# Design review: an antibody Fv against the SH2 domain of adapter protein D

The target is the SH2 domain of mouse SH2 domain-containing adapter protein D.

Target sequence: WFHGPLSRAEAENLLSLCKEGSYLVRLSETRAQDCILSLRSNQGSMHLKFARTRENQVVLGQHSGPFPSIPELVLHYSARPLPVQGAEHLALLYPV

Starting Fv: VH: QVQLQESGAEVMKPGASVKISCKATGYTFTDAIMEWMKQRPGGGLEYIGEIIPLSGLTYYNEKFKGKATFTADTSSNTAYMQLSSLTSEDSAVYYCARLHRLDSYWGQGTTLTVSS VL: DIELTQSPATLSVTPGDSVSLSCRASQSVYRFLHWYQQKSHEPPRLLIKYASTLASGIPSRFSGSGSGTDFTLSINSVETEDFGMYFCGQLSELPTTFGGGTKLEIK

Modelled complex:
Amino acid sequence: WFHGPLSRAEAENLLSLCKEGSYLVRLSETRAQDCILSLRSNQGSMHLKFARTRENQVVLGQHSGPFPSIPELVLHYSARPLPVQGAEHLALLYPV
Amino acid sequence: QVQLQESGAEVMKPGASVKISCKATGYTFTDAIMEWMKQRPGGGLEYIGEIIPLSGLTYYNEKFKGKATFTADTSSNTAYMQLSSLTSEDSAVYYCARLHRLDSYWGQGTTLTVSS
Amino acid sequence: DIELTQSPATLSVTPGDSVSLSCRASQSVYRFLHWYQQKSHEPPRLLIKYASTLASGIPSRFSGSGSGTDFTLSINSVETEDFGMYFCGQLSELPTTFGGGTKLEIK
Repeated sequence: WFHGPLSRAEAENLLSLCKEGSYLVRLSETRAQDCILSLRSNQGSMHLKFARTRENQVVLGQHSGPFPSIPELVLHYSARPLPVQGAEHLALLYPV
Repeated sequence: QVQLQESGAEVMKPGASVKISCKATGYTFTDAIMEWMKQRPGGGLEYIGEIIPLSGLTYYNEKFKGKATFTADTSSNTAYMQLSSLTSEDSAVYYCARLHRLDSYWGQGTTLTVSS
Repeated sequence: DIELTQSPATLSVTPGDSVSLSCRASQSVYRFLHWYQQKSHEPPRLLIKYASTLASGIPSRFSGSGSGTDFTLSINSVETEDFGMYFCGQLSELPTTFGGGTKLEIK
């Protein structure tokens, strides 16, 4: 599910063939070292940036608890509503 | 084929501790969360908590904090739950399960009997 | 904690009858509600995932509907192997919680 450098357009192309809850993690095309969660919804693709705390923990959105790394965060949300306003109906179901 | 094999039934005295194992096969152990449940006779299911074997990160239901402790051994693909300070209220069937992902899989259950 | 209330507690039916089981959540769980079947001395078996999606290997006489707080499991033309306990469970929010169950028994 991690794709390394991948543009937003390339991610959307990959996800356009996939069902809701399909997702991937990619490197930002505009910010070196930043990771992006790209996911398929019924209304198209969404792109969410991971953030890091001062303690170098990973968060997603306003309600995410901190995790040691992206894999743990992704596992936590593999069957739970995403902690992002407007995306609470989605989970990370199908890695691409 | 995914399988979760739990350790065998246990009979314990009050005040003792017990460690229940759950061996996972048929999938990559570190790619999933392992959950633990309690079911008393004729009763419903209670969620005890979960562990992420990849990192050892745990979550405990408040009802079981101080009672249950989870560990995972990624070299043997085995999760463990230790129950401490046993009382008769701990007599139940205990399940490990993989509920996160597309399908759920449950261990066969470990019956614990706590009697004086 | 999200409370799941199942009703009725017991259903007594004859094979061939169609039935509906209810599960109500104390707050929205969106579609993150799952249905399990449990027979005596067996672990639970997943029937319906995400409110309405049939799990692998489950007969089409089982169906699920609902979202938010009100959910229904339906069994069209109950067969003798369907008797047992049925639980709903929510994975929307920690801690995971289960309903108290509905016993489906032969009349």

All structures and binding effects here are computed predictions that experiments would still have to confirm.

## L:Phe32→Leu + L:Leu94→His

L:Phe32 in CDR-L1 rests against target Ala79, Arg80, Pro81, His89, Leu90 and Ala91, while L:Leu94 in CDR-L3 meets His76 and Arg80. (H: and L: mark the heavy and light chains, target residues have no prefix, and each chain is numbered sequentially.)

The design is predicted to bind far worse than the start and has no reliable pose. Losing a broadly engaged ring is a plausible cause, though L:His94 may contribute.

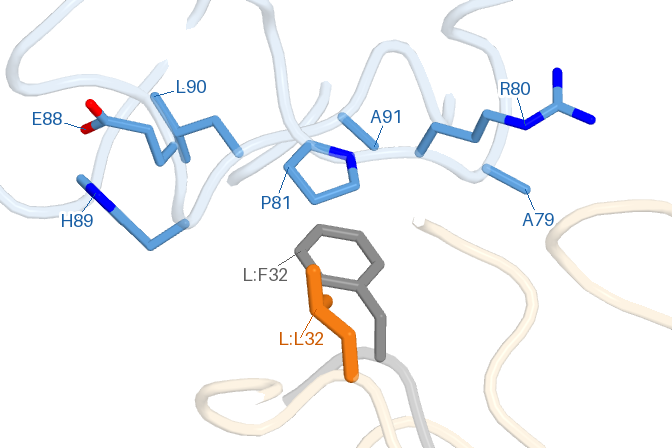
L:Phe32→Leu laid onto the earlier pose near Ala79, Pro81 and His89, with the old side chain gray, the new one orange and target residues blue. These views use one predicted model apiece and draw its polar contacts as dashes; the text follows the consensus of the predictions, so the two can differ.

## H:Leu54→Val + H:Leu102→Val

H:Leu54 in CDR-H2 only grazes Pro71 and Glu72, and H:Leu102 in CDR-H3 lies against Tyr94. Predicted binding is about the same, so the start remains the running best. H:Val54 makes no lasting contact and H:Val102 still reaches Tyr94, suggesting that leucine's extra length adds little at either site.

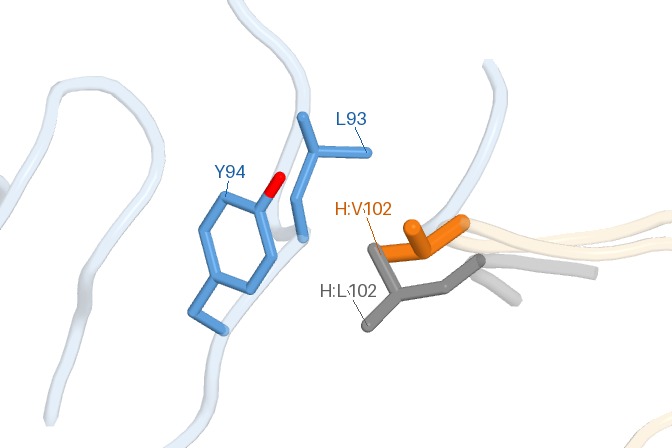
H:Leu102→Val beside Leu93 and Tyr94.

## H:Leu102→Met + L:Phe32→His + L:Leu94→Tyr

H:Leu102 touches Tyr94, L:Phe32 spans the segments around Pro81 and His89, and L:Leu94 contacts His76 and Arg80. Together these edits are predicted to stabilize the complex, and the design becomes the running best.

H:Met102 reaches Leu93 as well as Tyr94. L:His32 keeps a ring against Pro81 and His89 while hydrogen-bonding to the backbone of Ala79 and Glu88. L:Tyr94 preserves the leucine's contacts and adds a hydrogen bond to His76. Elsewhere, L:Tyr50 now bonds to the Ser78 backbone, and the L:Leu91 backbone to Arg80. Rings that combine packing with polar bonding probably suit this partly polar surface, but no single edit can take the credit.

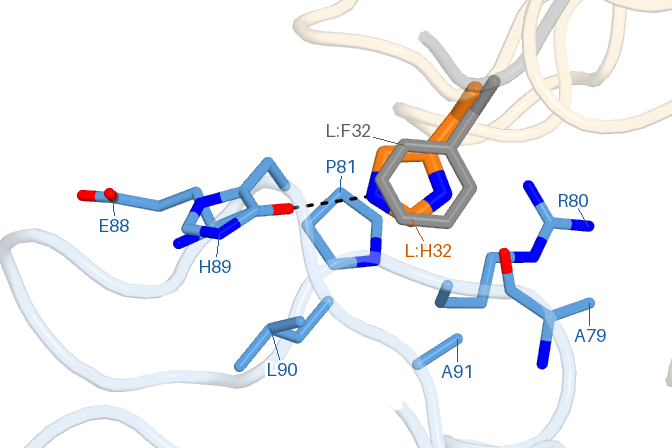
L:Phe32→His among Ala79, Pro81, Glu88 and His89.

## L:Tyr50→Thr + L:Ser92→Asp

L:Tyr50 in CDR-L2 covers Ala91 and Leu93 and bonds to the Ser78 backbone; L:Ser92 in CDR-L3 touches Pro81. The pair is predicted to destabilize the complex severely, leaving no dependable pose. Threonine may be too short to replace the ring, and aspartate may pay for placing a charge against nonpolar proline.

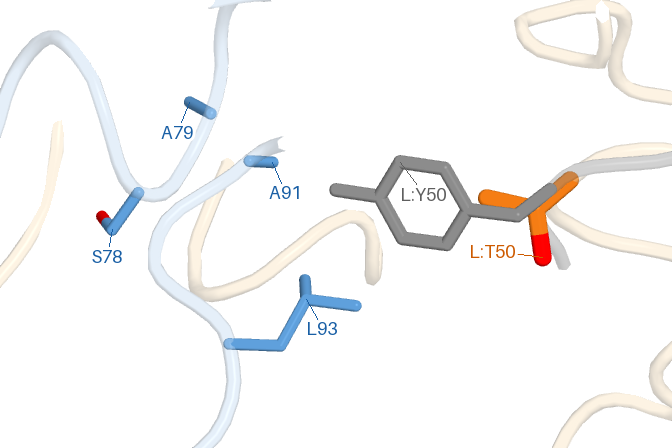
L:Tyr50→Thr near Ser78, Ala91 and Leu93.

## H:Met102→Leu + L:Tyr30→Lys + L:Tyr94→Leu

H:Met102, against Leu93 and Tyr94, and L:Tyr94, against His76 and Arg80, both revert to leucine. L:Tyr30 in CDR-L1 lies along Pro81, Glu88 and His89. This design is predicted to bind much worse than the running best, and its placement is uncertain. Leucine cannot hydrogen-bond to His76, which may matter, but the effects of the reversions and the lysine cannot be separated.

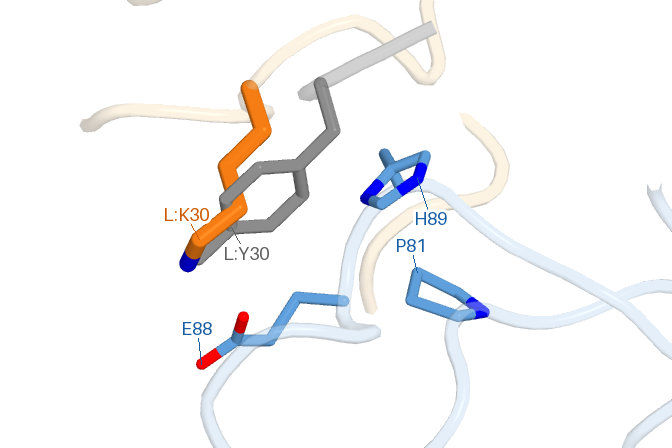
L:Tyr30→Lys beside Pro81, Glu88 and His89.

## L:Glu93→Met + L:Tyr94→Trp

In CDR-L3, L:Glu93 just brushes Arg80, whereas L:Tyr94 presses against it and bonds to His76. A large destabilization is predicted, with no convincing bound arrangement. Tryptophan is bulkier than tyrosine and lacks its hydroxyl, so it may fit poorly. Removing a negative charge near Arg80 could also hurt.

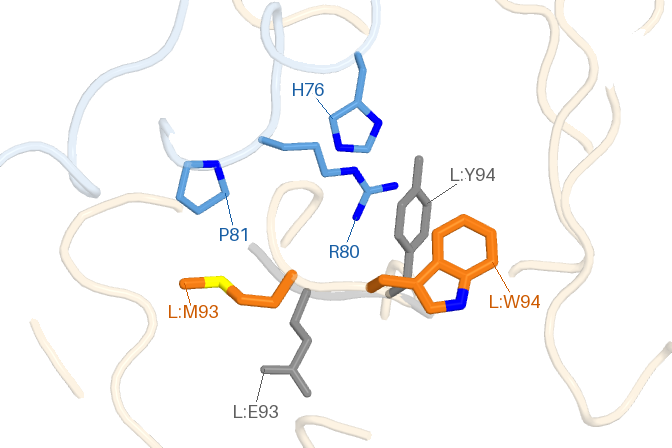
L:Glu93→Met + L:Tyr94→Trp laid onto the earlier pose near His76, Arg80 and Pro81.

## H:Leu57→Glu + L:Tyr50→Leu

H:Leu57 in CDR-H2 sits against Phe67, and L:Tyr50 engages Ser78, Ala91 and Leu93. The design is predicted to bind worse. H:Glu57 touches Pro68 but comes close to Glu72, where like charges probably repel. L:Leu50 retains only the Leu93 contact, so reduced coverage may add to the cost.

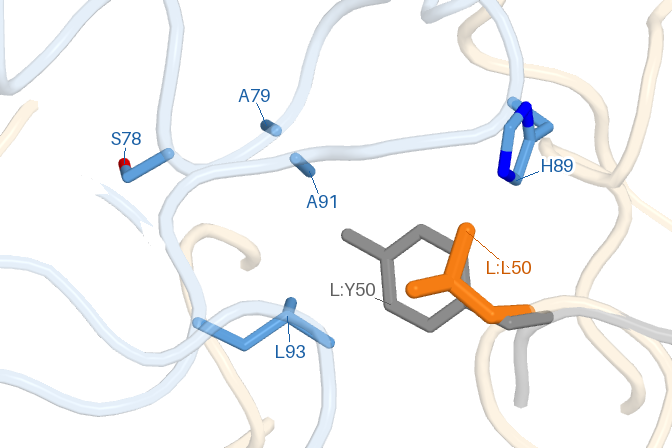
L:Tyr50→Leu near Ser78, Ala91 and Leu93.

## H:Ser55→Arg + L:Ser92→Thr + L:Tyr94→Gln

H:Ser55 in CDR-H2 hydrogen-bonds to Glu72, L:Ser92 meets Pro81, and L:Tyr94 holds His76 and Arg80. These edits are predicted to destabilize the complex greatly.

H:Arg55 forms a salt bridge with Glu72 and L:Thr92 stays on Pro81, but L:Gln94 loses His76. The hydrogen bonds from L:Tyr50 to Ser78 and from L:Thr96 to Arg80 also disappear. The new salt bridge apparently cannot offset a looser light-chain interface.

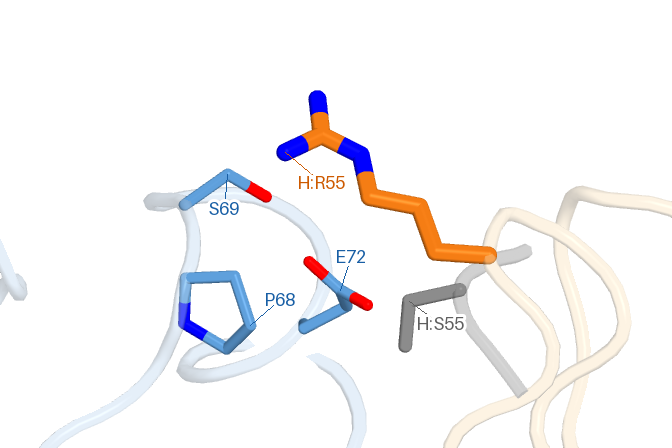
H:Ser55→Arg beside Pro68, Ser69 and Glu72.

## L:Tyr30→Phe + L:His32→Gly

Both CDR-L1 residues contact Pro81 and His89, and L:His32 also bonds to the backbone of Ala79 and Glu88. Binding is predicted to be far worse, and no trustworthy pose emerges. Glycine is the likelier cause, since it removes a whole side chain and may loosen the loop, while phenylalanine removes only a hydroxyl.

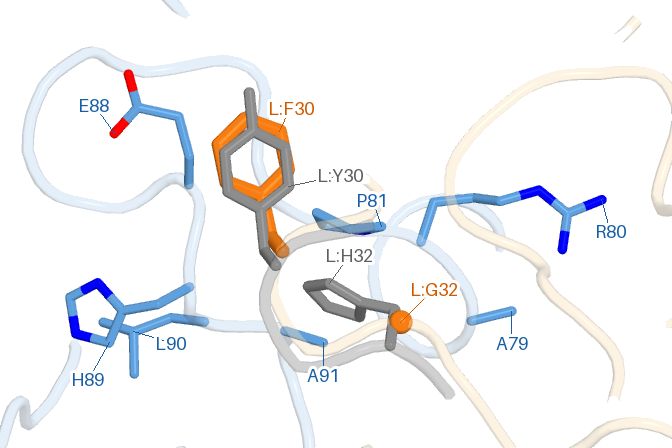
L:Tyr30→Phe + L:His32→Gly near Ala79, Pro81, Glu88 and His89.

## H:Glu50→Met + H:Ile52→Tyr + L:Tyr30→His

In CDR-H2, H:Glu50 forms a salt bridge with Arg80 and H:Ile52 touches Glu72. L:Tyr30 covers Pro81, Glu88 and His89. The design is predicted to bind much worse and cannot be placed with confidence. Neutral methionine cannot pair with the charge of Arg80, a reasonable explanation that the accompanying edits leave unproven.

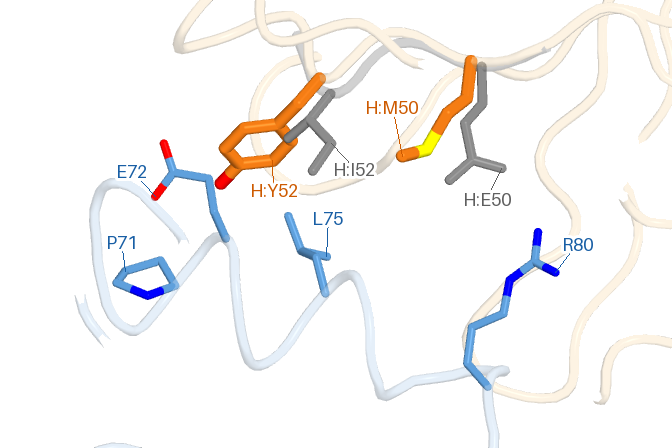
H:Glu50→Met + H:Ile52→Tyr laid onto the earlier pose near Glu72, Leu75 and Arg80.

## H:Ile33→Leu + L:Tyr50→Phe + L:Ser92→Trp

H:Ile33 in CDR-H1 meets Leu75 on the target helix, L:Tyr50 contacts Ser78, Ala91 and Leu93, and L:Ser92 abuts Pro81. The combination is predicted to destabilize the complex sharply. With no reliable pose, the cause is uncertain, but tryptophan in place of a small serine could crowd Pro81, and leucine could alter the fit against Leu75.

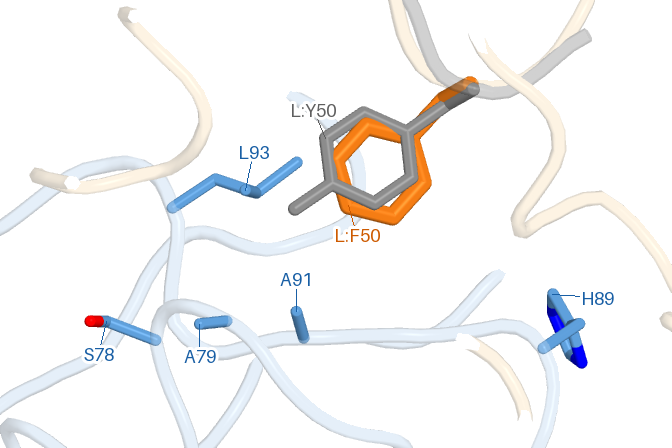
L:Tyr50→Phe near Ser78, Ala91 and Leu93.

## H:Asp31→Lys + L:Arg31→Glu

Both edits reverse a charge. H:Asp31 in CDR-H1 skims Leu75, and L:Arg31 in CDR-L1 leans on His89. This design is predicted to bind far worse, without a settled pose. The modest original contacts do not explain so large a loss.

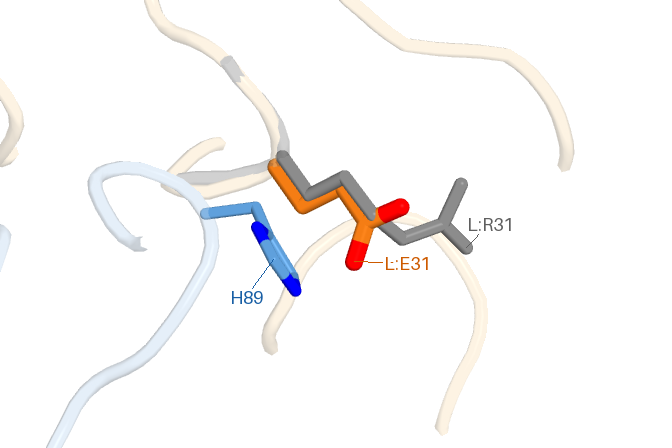
L:Arg31→Glu beside His89.

## H:Ile33→Phe + L:Leu91→Ile

H:Ile33 rests on Leu75, while L:Leu91 in CDR-L3 bonds to Arg80 through its backbone. The complex is predicted to be strongly destabilized, and its geometry is unresolved. Phenylalanine may be too large for the space by the helix, or isoleucine's branching near the backbone may disturb CDR-L3.

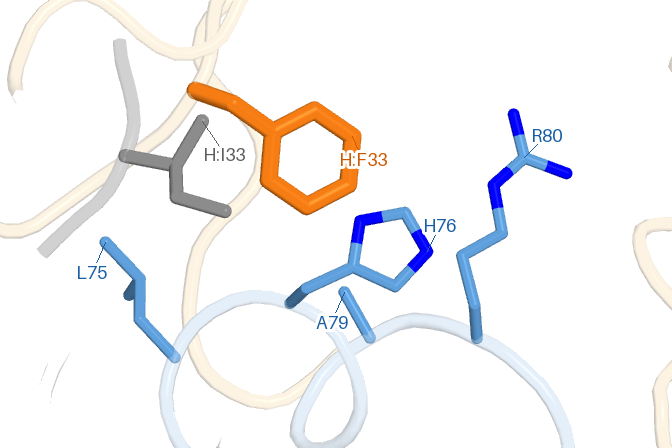
H:Ile33→Phe near Leu75, His76, Ala79 and Arg80.

## H:Ile52→Phe + L:Tyr50→Phe

H:Ile52 touches only Glu72. L:Tyr50 covers Ala91 and Leu93 and hydrogen-bonds to the Ser78 backbone. The design is predicted to bind better, and both edits carry forward in the new running best.

H:Phe52 spreads across Phe67, Glu72 and His76. L:Phe50 gives up the Ser78 bond but keeps its nonpolar contacts, and L:His32 loses its bond to Glu88. Broader packing by H:Phe52 plausibly drives the gain, although it is not tested alone. The L:Tyr50 hydroxyl appears dispensable, which points to the partner edits in the earlier design containing L:Phe50.

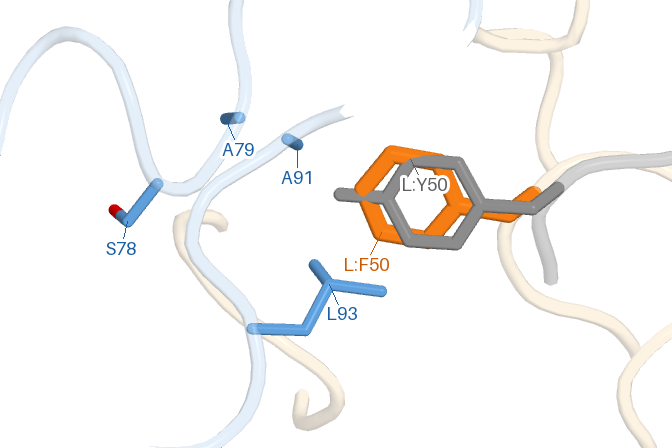
L:Tyr50→Phe beside Ser78, Ala79, Ala91 and Leu93.

## H:Arg101→His + L:Tyr94→Gln

H:Arg101 in CDR-H3 has only glancing contact with Tyr23, Leu75 and Ser78; L:Tyr94 engages His76 and Arg80. Relative to the running best, the pair is predicted to destabilize the complex. H:His101 finds no consistent partner, and L:Gln94 again keeps Arg80 but loses His76. That repeated loss suggests the His76 interaction matters, though glutamine comes with other edits both times.

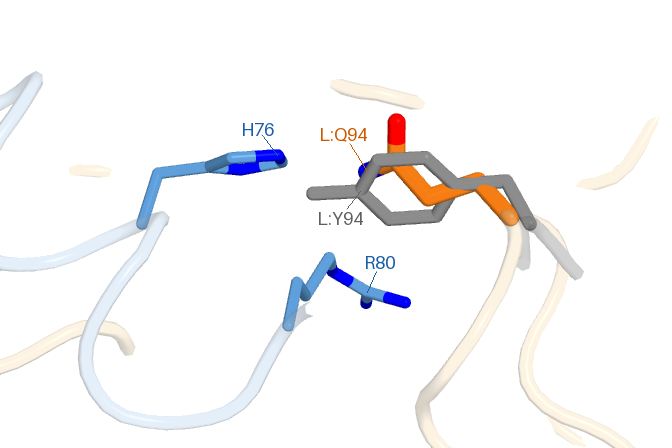
L:Tyr94→Gln beside His76 and Arg80.

## H:Arg101→Ser + L:Tyr30→Ser

H:Arg101 lightly touches Tyr23, Leu75 and Ser78, while L:Tyr30 lies along Pro81, Glu88 and His89. With serine at both sites, the Fv is predicted to bind worse. H:Ser101 has no persistent contact, and L:Ser30 scarcely reaches Glu88 and His89. L:His32 also loses His89 and L:Ser92 loses Pro81, so a short side chain probably leaves this patch poorly covered.

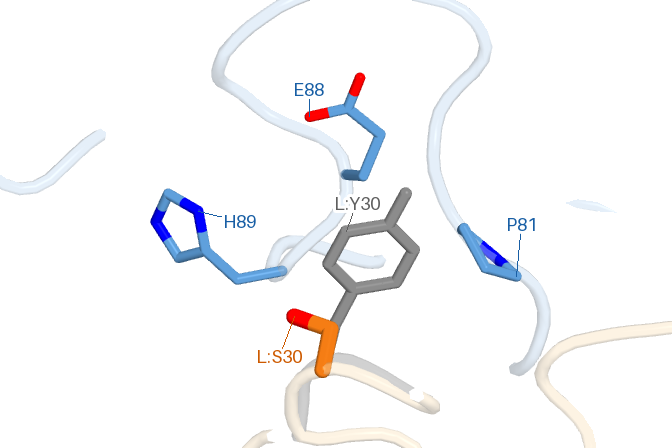
L:Tyr30→Ser near Pro81, Glu88 and His89.

## L:Tyr30→Arg + L:Leu91→Arg

L:Tyr30 contacts Pro81, Glu88 and His89, and L:Leu91 both touches Arg80 and bonds to it through the backbone. The edits are predicted to stabilize the complex, making this design the running best.

L:Arg30 lies against Glu88 and His89, where its length and positive charge may suit the acidic loop, although no salt bridge is modelled. L:Arg91 still touches Arg80 but loses the backbone bond and brings like charges together, so its contacts do not explain the gain. The heavy chain may contribute: H:Phe52 trades Phe67 for Leu75, H:Leu99 meets Ala79 and H:Arg101 reaches Pro95, while H:His100 leaves His76 and Ala79.

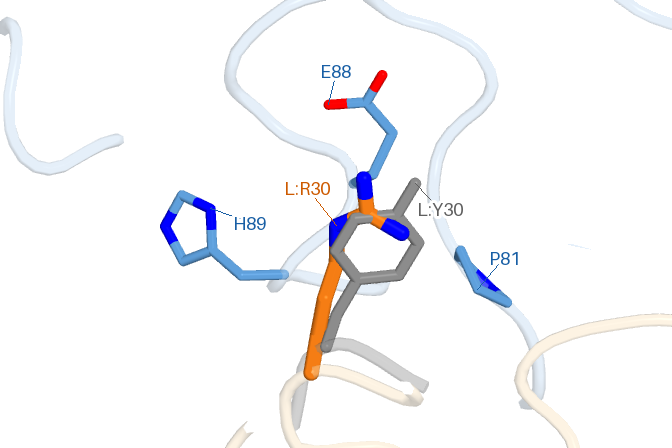
L:Tyr30→Arg beside Pro81, Glu88 and His89.

## The accumulated edits

The overall best design carries H:Ile52→Phe + H:Leu102→Met + L:Tyr30→Arg + L:Phe32→His + L:Tyr50→Phe + L:Leu91→Arg + L:Leu94→Tyr. It is predicted to bind far better than the start, with a confidently modelled interface.

Final Fv: VH: QVQLQESGAEVMKPGASVKISCKATGYTFTDAIMEWMKQRPGGGLEYIGEIFPLSGLTYYNEKFKGKATFTADTSSNTAYMQLSSLTSEDSAVYYCARLHRMDSYWGQGTTLTVSS VL: DIELTQSPATLSVTPGDSVSLSCRASQSVRRHLHWYQQKSHEPPRLLIKFASTLASGIPSRFSGSGSGTDFTLSINSVETEDFGMYFCGQRSEYPTTFGGGTKLEIK

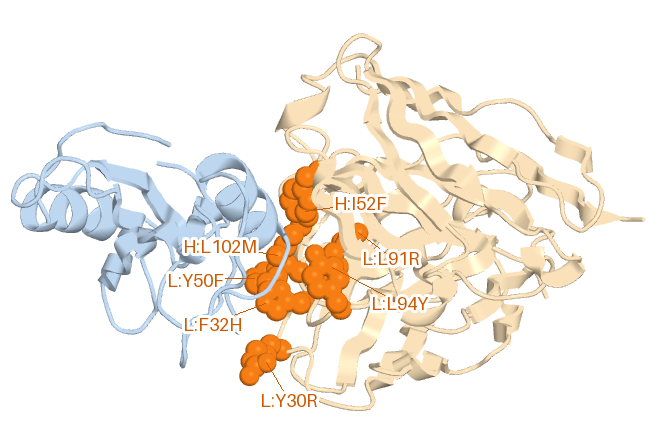
The whole final complex, with the target pale blue, the binder pale orange and side chains that differ from the start as orange spheres.

## What this target wants from a binder

The predictions favor a binder that covers the helix from Glu72 to Ala79 and surrounds the adjoining Arg80. That arginine takes a salt bridge from acidic H:Glu50 and hydrogen bonds from L:Thr96 and L:Tyr94, whose polar ring also engages His76. Along the helix, the favored side chains are aliphatic H:Ile33 on Leu75, aromatic H:Phe52 across Glu72, Leu75 and His76, and small, polar H:Ser55 at Glu72.

On the flanking loops, the predictions favor a hydrogen-bonding ring at L:His32 and a long side chain such as L:Arg30 by Glu88 and His89. Nonpolar residues complete the interface, with L:Phe50 and H:Met102 on Leu93 and H:Leu57 on Phe67 and Pro68. L:Arg91 is accommodated, but its own benefit is unknown.

Designs are predicted to bind worse when they remove the rings at L:32 or L:50, replace L:Tyr94, H:Glu50 or H:Ile33, shorten L:30 to serine, enlarge L:Ser92, put an acid near Glu72, or reverse the charges at H:31 and L:31. Each of these cautions comes from edits made in combination, so none is an isolated effect.